Client: Which surface of the target does this minibinder cover?

Consultant: It starts out across a patch of helices and an adjoining loop, with both polar and nonpolar side chains, on a predicted transcriptional regulator of pyridoxine metabolism from Bacillales. All structures and outcomes here are computed, not measured.

Client: The target sequence is: MEIIPKLDDRLNEPLYLQLYAYFKREIELAGLPEQTRLPSIRYLADQLALSKTTVQMAYQQLLAEGYLESRPRSGYFVAKWITRS

The starting binder is: NDKEEIEKIDDLMLKLYQAFLKGDKSDEEIIKILKEIKEFVENKLRKMKGVRRRAIEYRSTLEAILSNYGIKNEEIKKEMKEIIEILKEIIKRQ

The two are predicted to dock like this:
């Protein structure tokens, strides 16, 4: 899986919201299909040169909005979509 | 050291964000978190070099919380705005 968001720390919007918006779009457009496992927070933070906190905040918002589900000791997964087509 | 202090501020920022996202903290608990953030930002972060990006992200995050959540408590808003102003000053000096 290749995660290549275009983040810009010169914008007024915080990086965690930019990252959240990237994942939301990828999930809604099926670039990340349901049940796909997302990278760990530590790995993604390292790959994107972000703080762990930035990634944690993005994942938490995705969880709160139902885009992700957490599986203990297994990580974060794209939630199963019930409707839409 | 600076890395350890940055991690403490990061942890407090996450704790603050979670309080708003989950809605599971009293106003008193949120004010306590904000005062801890203010203390670290004012007394530690202000004295560091190479923190412009972190300060920008902290400021932007606080502004987003103020904009996206209907905060009614005036002390919470005051504390957040004070931290934002300190961060703006730090960013400007970097």
């Amino acid at each position: 899986m290749e995660i290549i968001p275009k983040l810009d720390d010169r914008l007024n919007e915080p990086l965690y919201l930019q990252l959240y918006a990237y994942f939301k779009r990828e999930i809604e457009l099926a670039g990340l299909p349901e049940q796909t496992r997302l990278p760990s927070i530590r790995y993604l933070a390292d790959q994107l040169a972000l703080s762990k906190t930035t990634v944690q905040m993005a994942y938490q918002q995705l969880l709160a909005e139902g885009y992700l589900e957490s599986r203990p000791r297994s990580g974060y997964f794209v939630a199963k979509w019930i409707t839409r087509s | 050291n600076d890395k350890e202090e940055i991690e403490k501020i990061d942890d407090l920022m996450l704790k603050l964000y979670q309080a708003f996202l989950k809605g599971d903290k009293s106003d008193e608990e949120i004010i306590k978190i904000l005062k801890e953030i203010k203390e670290f930002v004012e007394n530690k972060l202000r004295k560091m070099k190479g923190v412009r990006r972190r300060a920008i992200e902290y400021r932007s995050t606080l502004e987003a919380i103020l904009s996206n959540y209907g905060i009614k408590n005036e002390e919470i808003k005051k504390e957040m705005k004070e931290i934002i102003e300190i961060l703006k000053e730090i960013i400007k000096r970097q």

What does L21T/T61Y do?

Consultant: Binder Leu21, in helix 1, rests against target Gln60, Gln61 and Ala64, and binder Thr61, in helix 3, against target Tyr16. The design is predicted to bind far worse. Thr21 only grazes target Gln60, while Tyr61 hydrogen-bonds to target Ser51 and Thr54 in a shifted pose. Lost packing or added bulk could be responsible.

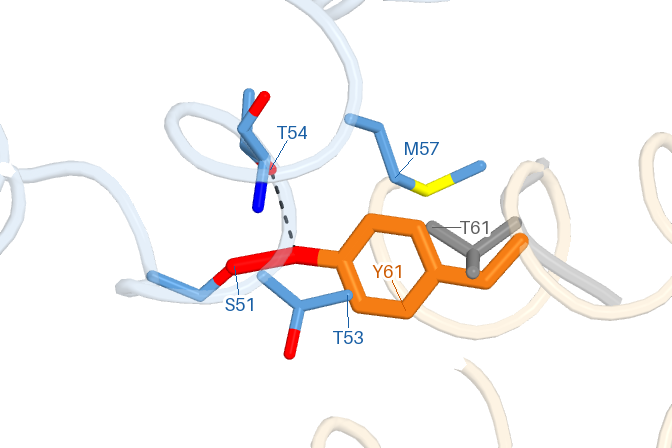
T61Y with target Ser51, Thr53, Thr54 and Met57, the old side chain gray, the new orange and the target blue. Here and below, any dashes link polar atoms that lie close in one sampled model; only those that persist from model to model count as bonds in the text.

Client: And R53G?

Consultant: Binder Arg53, in helix 3, forms a salt bridge with target Asp9. Predicted binding is essentially unchanged, and the incumbent stays. Glycine makes no lasting contact, suggesting that the bridge adds little in this pose.

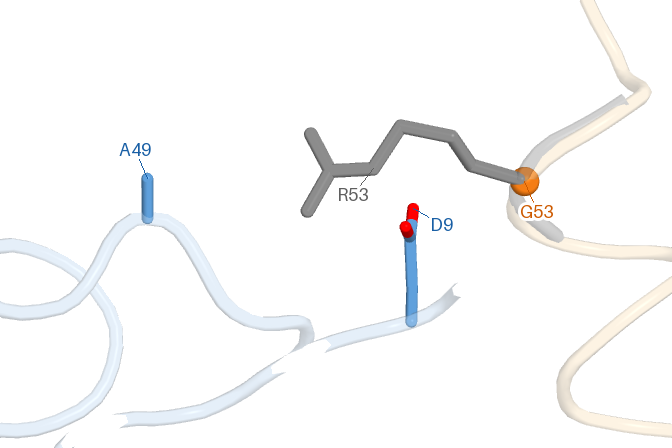
R53G with target Asp9 and Ala49.

Client: What about E57L?

Consultant: Binder Glu57, also in helix 3, lies against target Pro14 and Leu15 and hydrogen-bonds to the backbone of Leu15 and Tyr16. Leucine is predicted to impair binding severely. No reliable pose emerges, plausibly because a hydrocarbon side chain cannot accept hydrogen bonds.

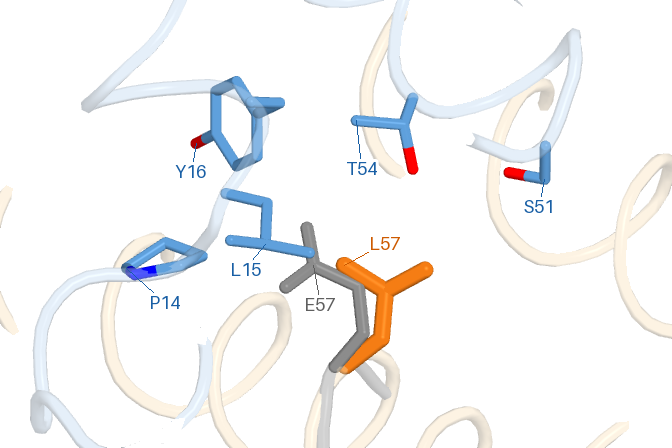
E57L overlaid near target Pro14, Leu15 and Tyr16.

Client: How does E63Y/R93S fare?

Consultant: Neither binder residue, Glu63 in helix 3 or Arg93 in helix 4, steadily touches the target. This design is predicted to bind much worse. The replacements make no steady contact either, so the interface offers no explanation.

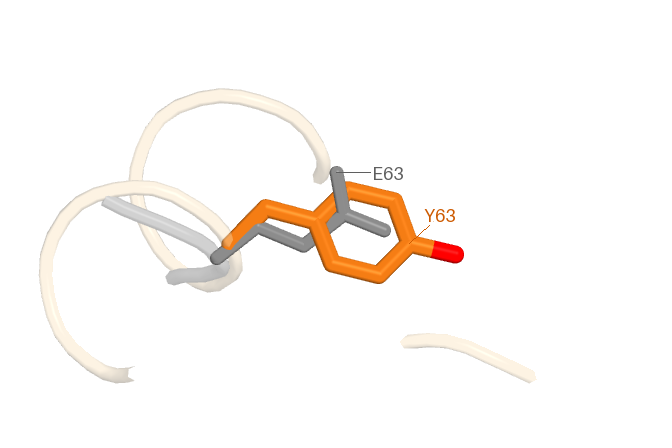
E63Y, with no target residue near enough to draw.

Client: What happens with E57Y/T61V?

Consultant: Binder Glu57 holds the target backbone at Leu15 and Tyr16, and binder Thr61 touches that same tyrosine. Together the mutations are predicted to impair binding greatly. The binder's placement becomes uncertain. An aromatic ring may fit poorly where the carboxylate sits, though valine's share cannot be separated.

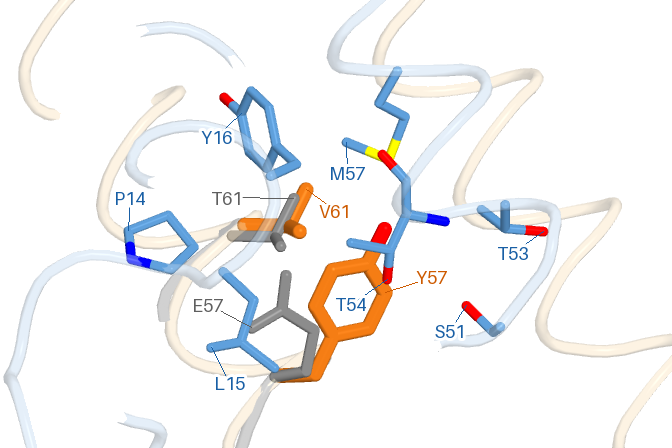
E57Y/T61V overlaid near target Pro14, Leu15, Tyr16 and Met57.

Client: And L21M/E57W?

Consultant: Binder Leu21 meets the target helix around Gln60, while binder Glu57 bonds to the backbone just after target Pro14. Far worse binding is predicted. There is no dependable pose to inspect, but losing the carboxylate is again a possible cause.

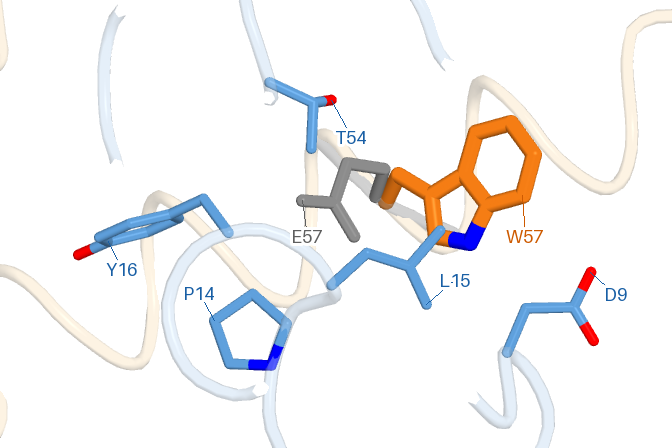
E57W overlaid near target Asp9, Pro14, Leu15 and Tyr16.

Client: What comes of E57R/S60L?

Consultant: Binder Glu57 and Ser60, a helical turn apart, both touch target Pro14. The pair is predicted to bind much worse. Its docking is unresolved. Arginine puts a hydrogen-bond donor where backbone amides probably need an acceptor, and leucine may add crowding.

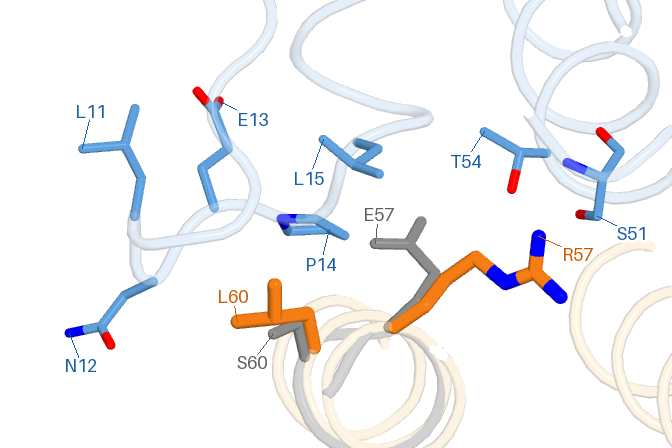
E57R/S60L overlaid near target Glu13, Pro14 and Leu15.

Client: What about a small side chain, E57A?

Consultant: This removes the binder carboxylate that reaches target Leu15 and Tyr16. It is predicted to impair binding sharply. The pose moves, and Ala57 merely brushes target Leu15, Ser51 and Thr54. New salt bridges from binder Glu7 to target Arg42 and Lys52 apparently cannot compensate. Excess bulk therefore seems unlikely to be the whole problem at this position.

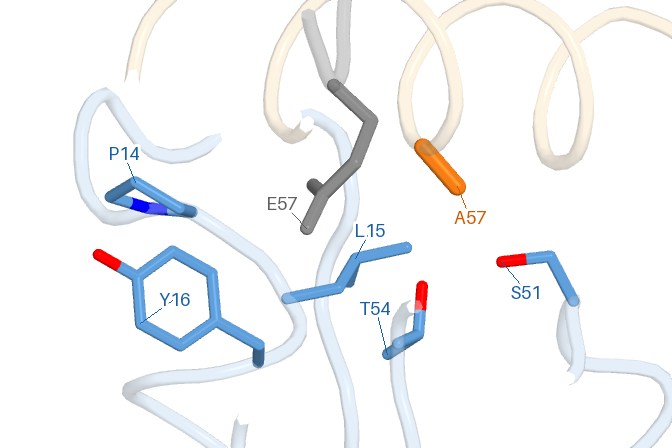
E57A with target Leu15, Tyr16, Ser51 and Thr54.

Client: How does Y17K/T61I do?

Consultant: Binder Tyr17, in helix 1, nestles against target Tyr16 and Met57, hydrogen-bonding to the Met57 backbone and Gln61. Binder Thr61 also meets target Tyr16. The design is predicted to bind far worse. Both new residues settle on target Thr53 and Met57, and binder Asp10, Leu14 and Gln18 lose packing contacts, so helix 1 may sit less snugly.

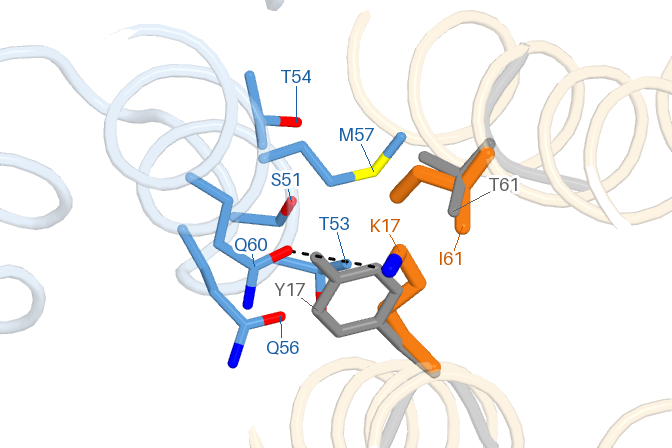
Y17K/T61I with target Thr53, Gln56 and Met57.

Client: And L14K?

Consultant: Binder Leu14, in helix 1, leans on target Gln56. Lysine is predicted to impair binding heavily. No trustworthy pose results, perhaps because a charge is costly to bury where leucine packs.

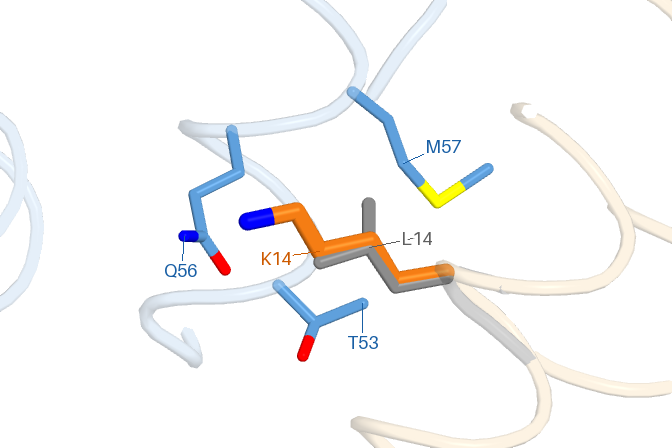
L14K overlaid near target Thr53, Gln56 and Met57.

Client: What does E57T give?

Consultant: A short hydroxyl side chain replaces the binder glutamate that bonds to target Leu15 and Tyr16. It is predicted to bind worse, though less drastically than alanine. In a shifted pose, Thr57 only skims target Leu15, Ser51 and Thr54. Polarity without glutamate's reach and charge seems insufficient.

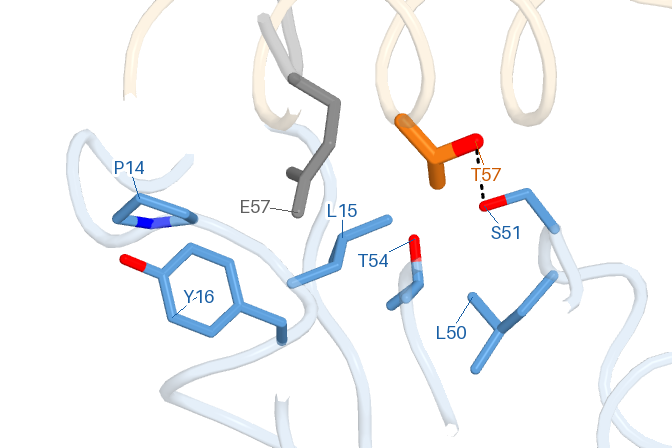
E57T with target Leu15, Tyr16, Ser51 and Thr54.

Client: What about Y17S/L21N?

Consultant: Binder Tyr17 and Leu21 together cover target Tyr16, Met57, Gln60, Gln61 and Ala64. The design is predicted to bind about as well as the incumbent, which remains the starting sequence. Ser17 hydrogen-bonds to target Gln56 and Asn21 to target Gln60, while a shift brings binder Asp10 and Asp11 to target Lys52. These polar contacts may offset the lost packing.

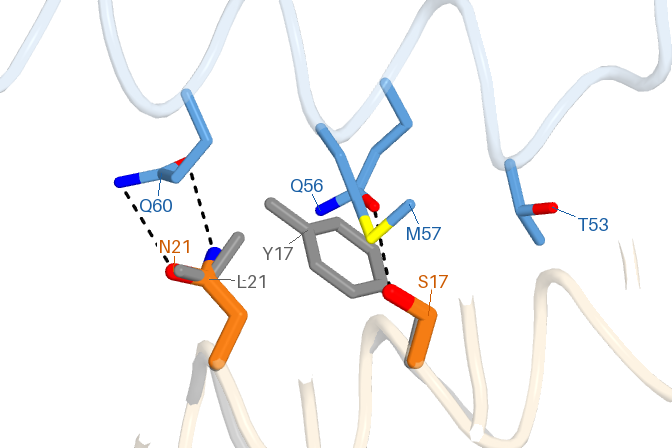
Y17S/L21N with target Thr53, Gln56, Met57 and Gln60.

Client: And D24G/E39S?

Consultant: Binder Asp24, in a loop, and Glu39, in helix 2, have no stable target contact. The mutations are predicted to improve binding, and this design becomes the incumbent. Neither new residue engages the target, so contacts do not explain the gain. Glycine might ease the turn after helix 1, but neither mutation can be credited alone.

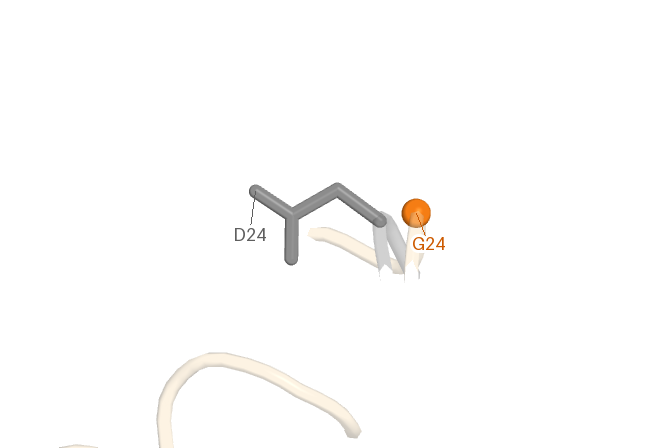
D24G, with no target residue near enough to draw.

Client: What does Q18K do on that background?

Consultant: Binder Gln18, in helix 1, touches and hydrogen-bonds to target Gln60. With lysine, the design is predicted to bind worse. Lys18 keeps the packing but loses the bond, and binder Lys22 bonds to target Gln60 instead. The neutral amide seems the better partner here.

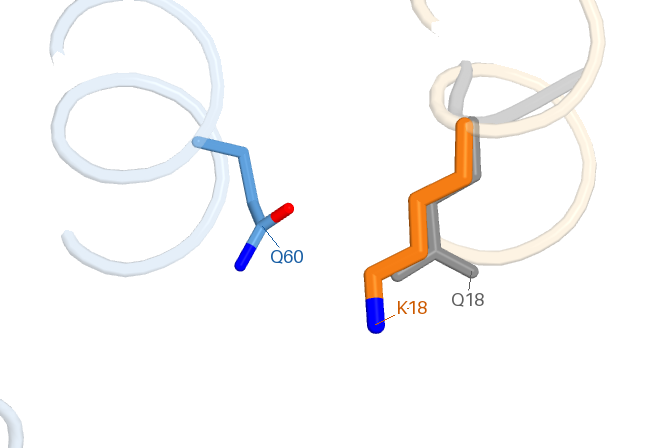
Q18K with target Gln60.

Client: How about L21V/E57T?

Consultant: Binder Leu21 contacts target Gln60, Gln61 and Ala64, and binder Glu57 the target backbone at Leu15 and Tyr16. Shortening both is predicted to impair binding greatly. As the pose shifts, Val21 scarcely reaches target Gln60, while Thr57 hydrogen-bonds to target Ser51 and rests on Thr54. E57T is unfavorable alone, and reduced packing by valine may add to the cost.

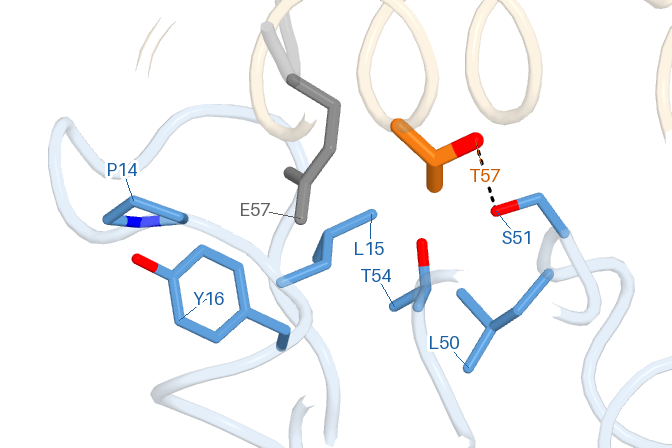
E57T with target Leu15, Leu50, Ser51 and Thr54.

Client: And S60D?

Consultant: Binder Ser60 sits against target Pro14. The design is predicted to bind better and becomes the incumbent. Asp60 stays on that proline, but the pose shifts: binder Asp10 meets target Ser51 and hydrogen-bonds to the Lys52 backbone, and binder Asp11 forms a salt bridge with that lysine. Binder Asp10 leaves target Thr53, and binder Tyr17 gives up target Tyr16 and its bond to Met57. The new contacts may help, but similar shifts occur in poorer designs, so they cannot fully explain the gain.

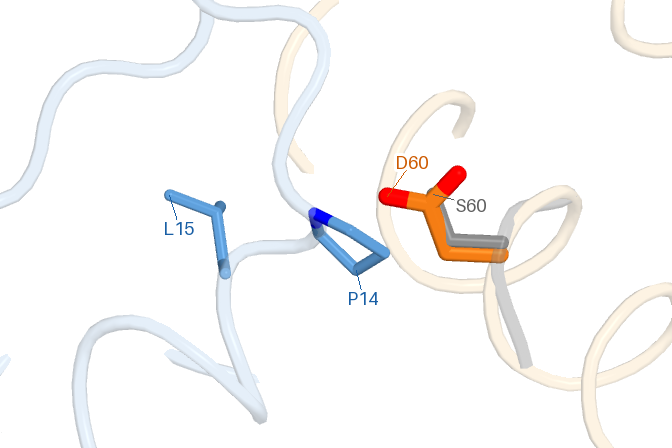
S60D with target Pro14 and Leu15.

Client: Which design is best overall?

Consultant: The one carrying D24G/E39S/S60D, which has a confidently modelled interface and is predicted to bind far better than the start. Its sequence is: NDKEEIEKIDDLMLKLYQAFLKGGKSDEEIIKILKEIKSFVENKLRKMKGVRRRAIEYRDTLEAILSNYGIKNEEIKKEMKEIIEILKEIIKRQ

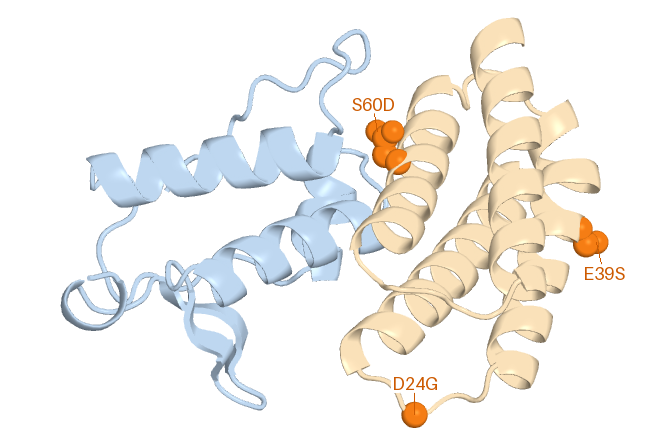
The final complex, with the target pale blue, the binder pale orange and D24G/E39S/S60D as orange spheres.

Client: What does this target want from a binder?

Consultant: Above all, the predictions favor glutamate at binder position 57, probably as a long hydrogen-bond acceptor. In the final pose it bonds to target Ser51 and Thr54 and lies against Leu15 and Leu50. Nearby, they favor aspartate at binder position 60, on target Pro14. Binder Thr61 covers target Thr53 and Met57, and binder Ala64 covers target Tyr16. Binder Arg52 and Arg53 pair with target Asp9, though Arg53 appears dispensable in the starting pose.

On helix 1, they favor nonpolar Leu14 against target Lys52, Thr53 and Gln56, and the amide of binder Gln18, which ends up bonded to target Gln56. Binder Asp10 and Asp11 supply acidic partners for target Lys52. Binder Tyr17 and Leu21 provide packing, although serine and asparagine together are tolerated there. Away from the interface, Gly24 and Ser39 are favored as a pair.

The predictions argue against replacing binder Glu57 or putting lysine at 14 or 18. Lysine at 17, changes at 61 and E63Y/R93S also look unfavorable, though that evidence comes only from paired mutations.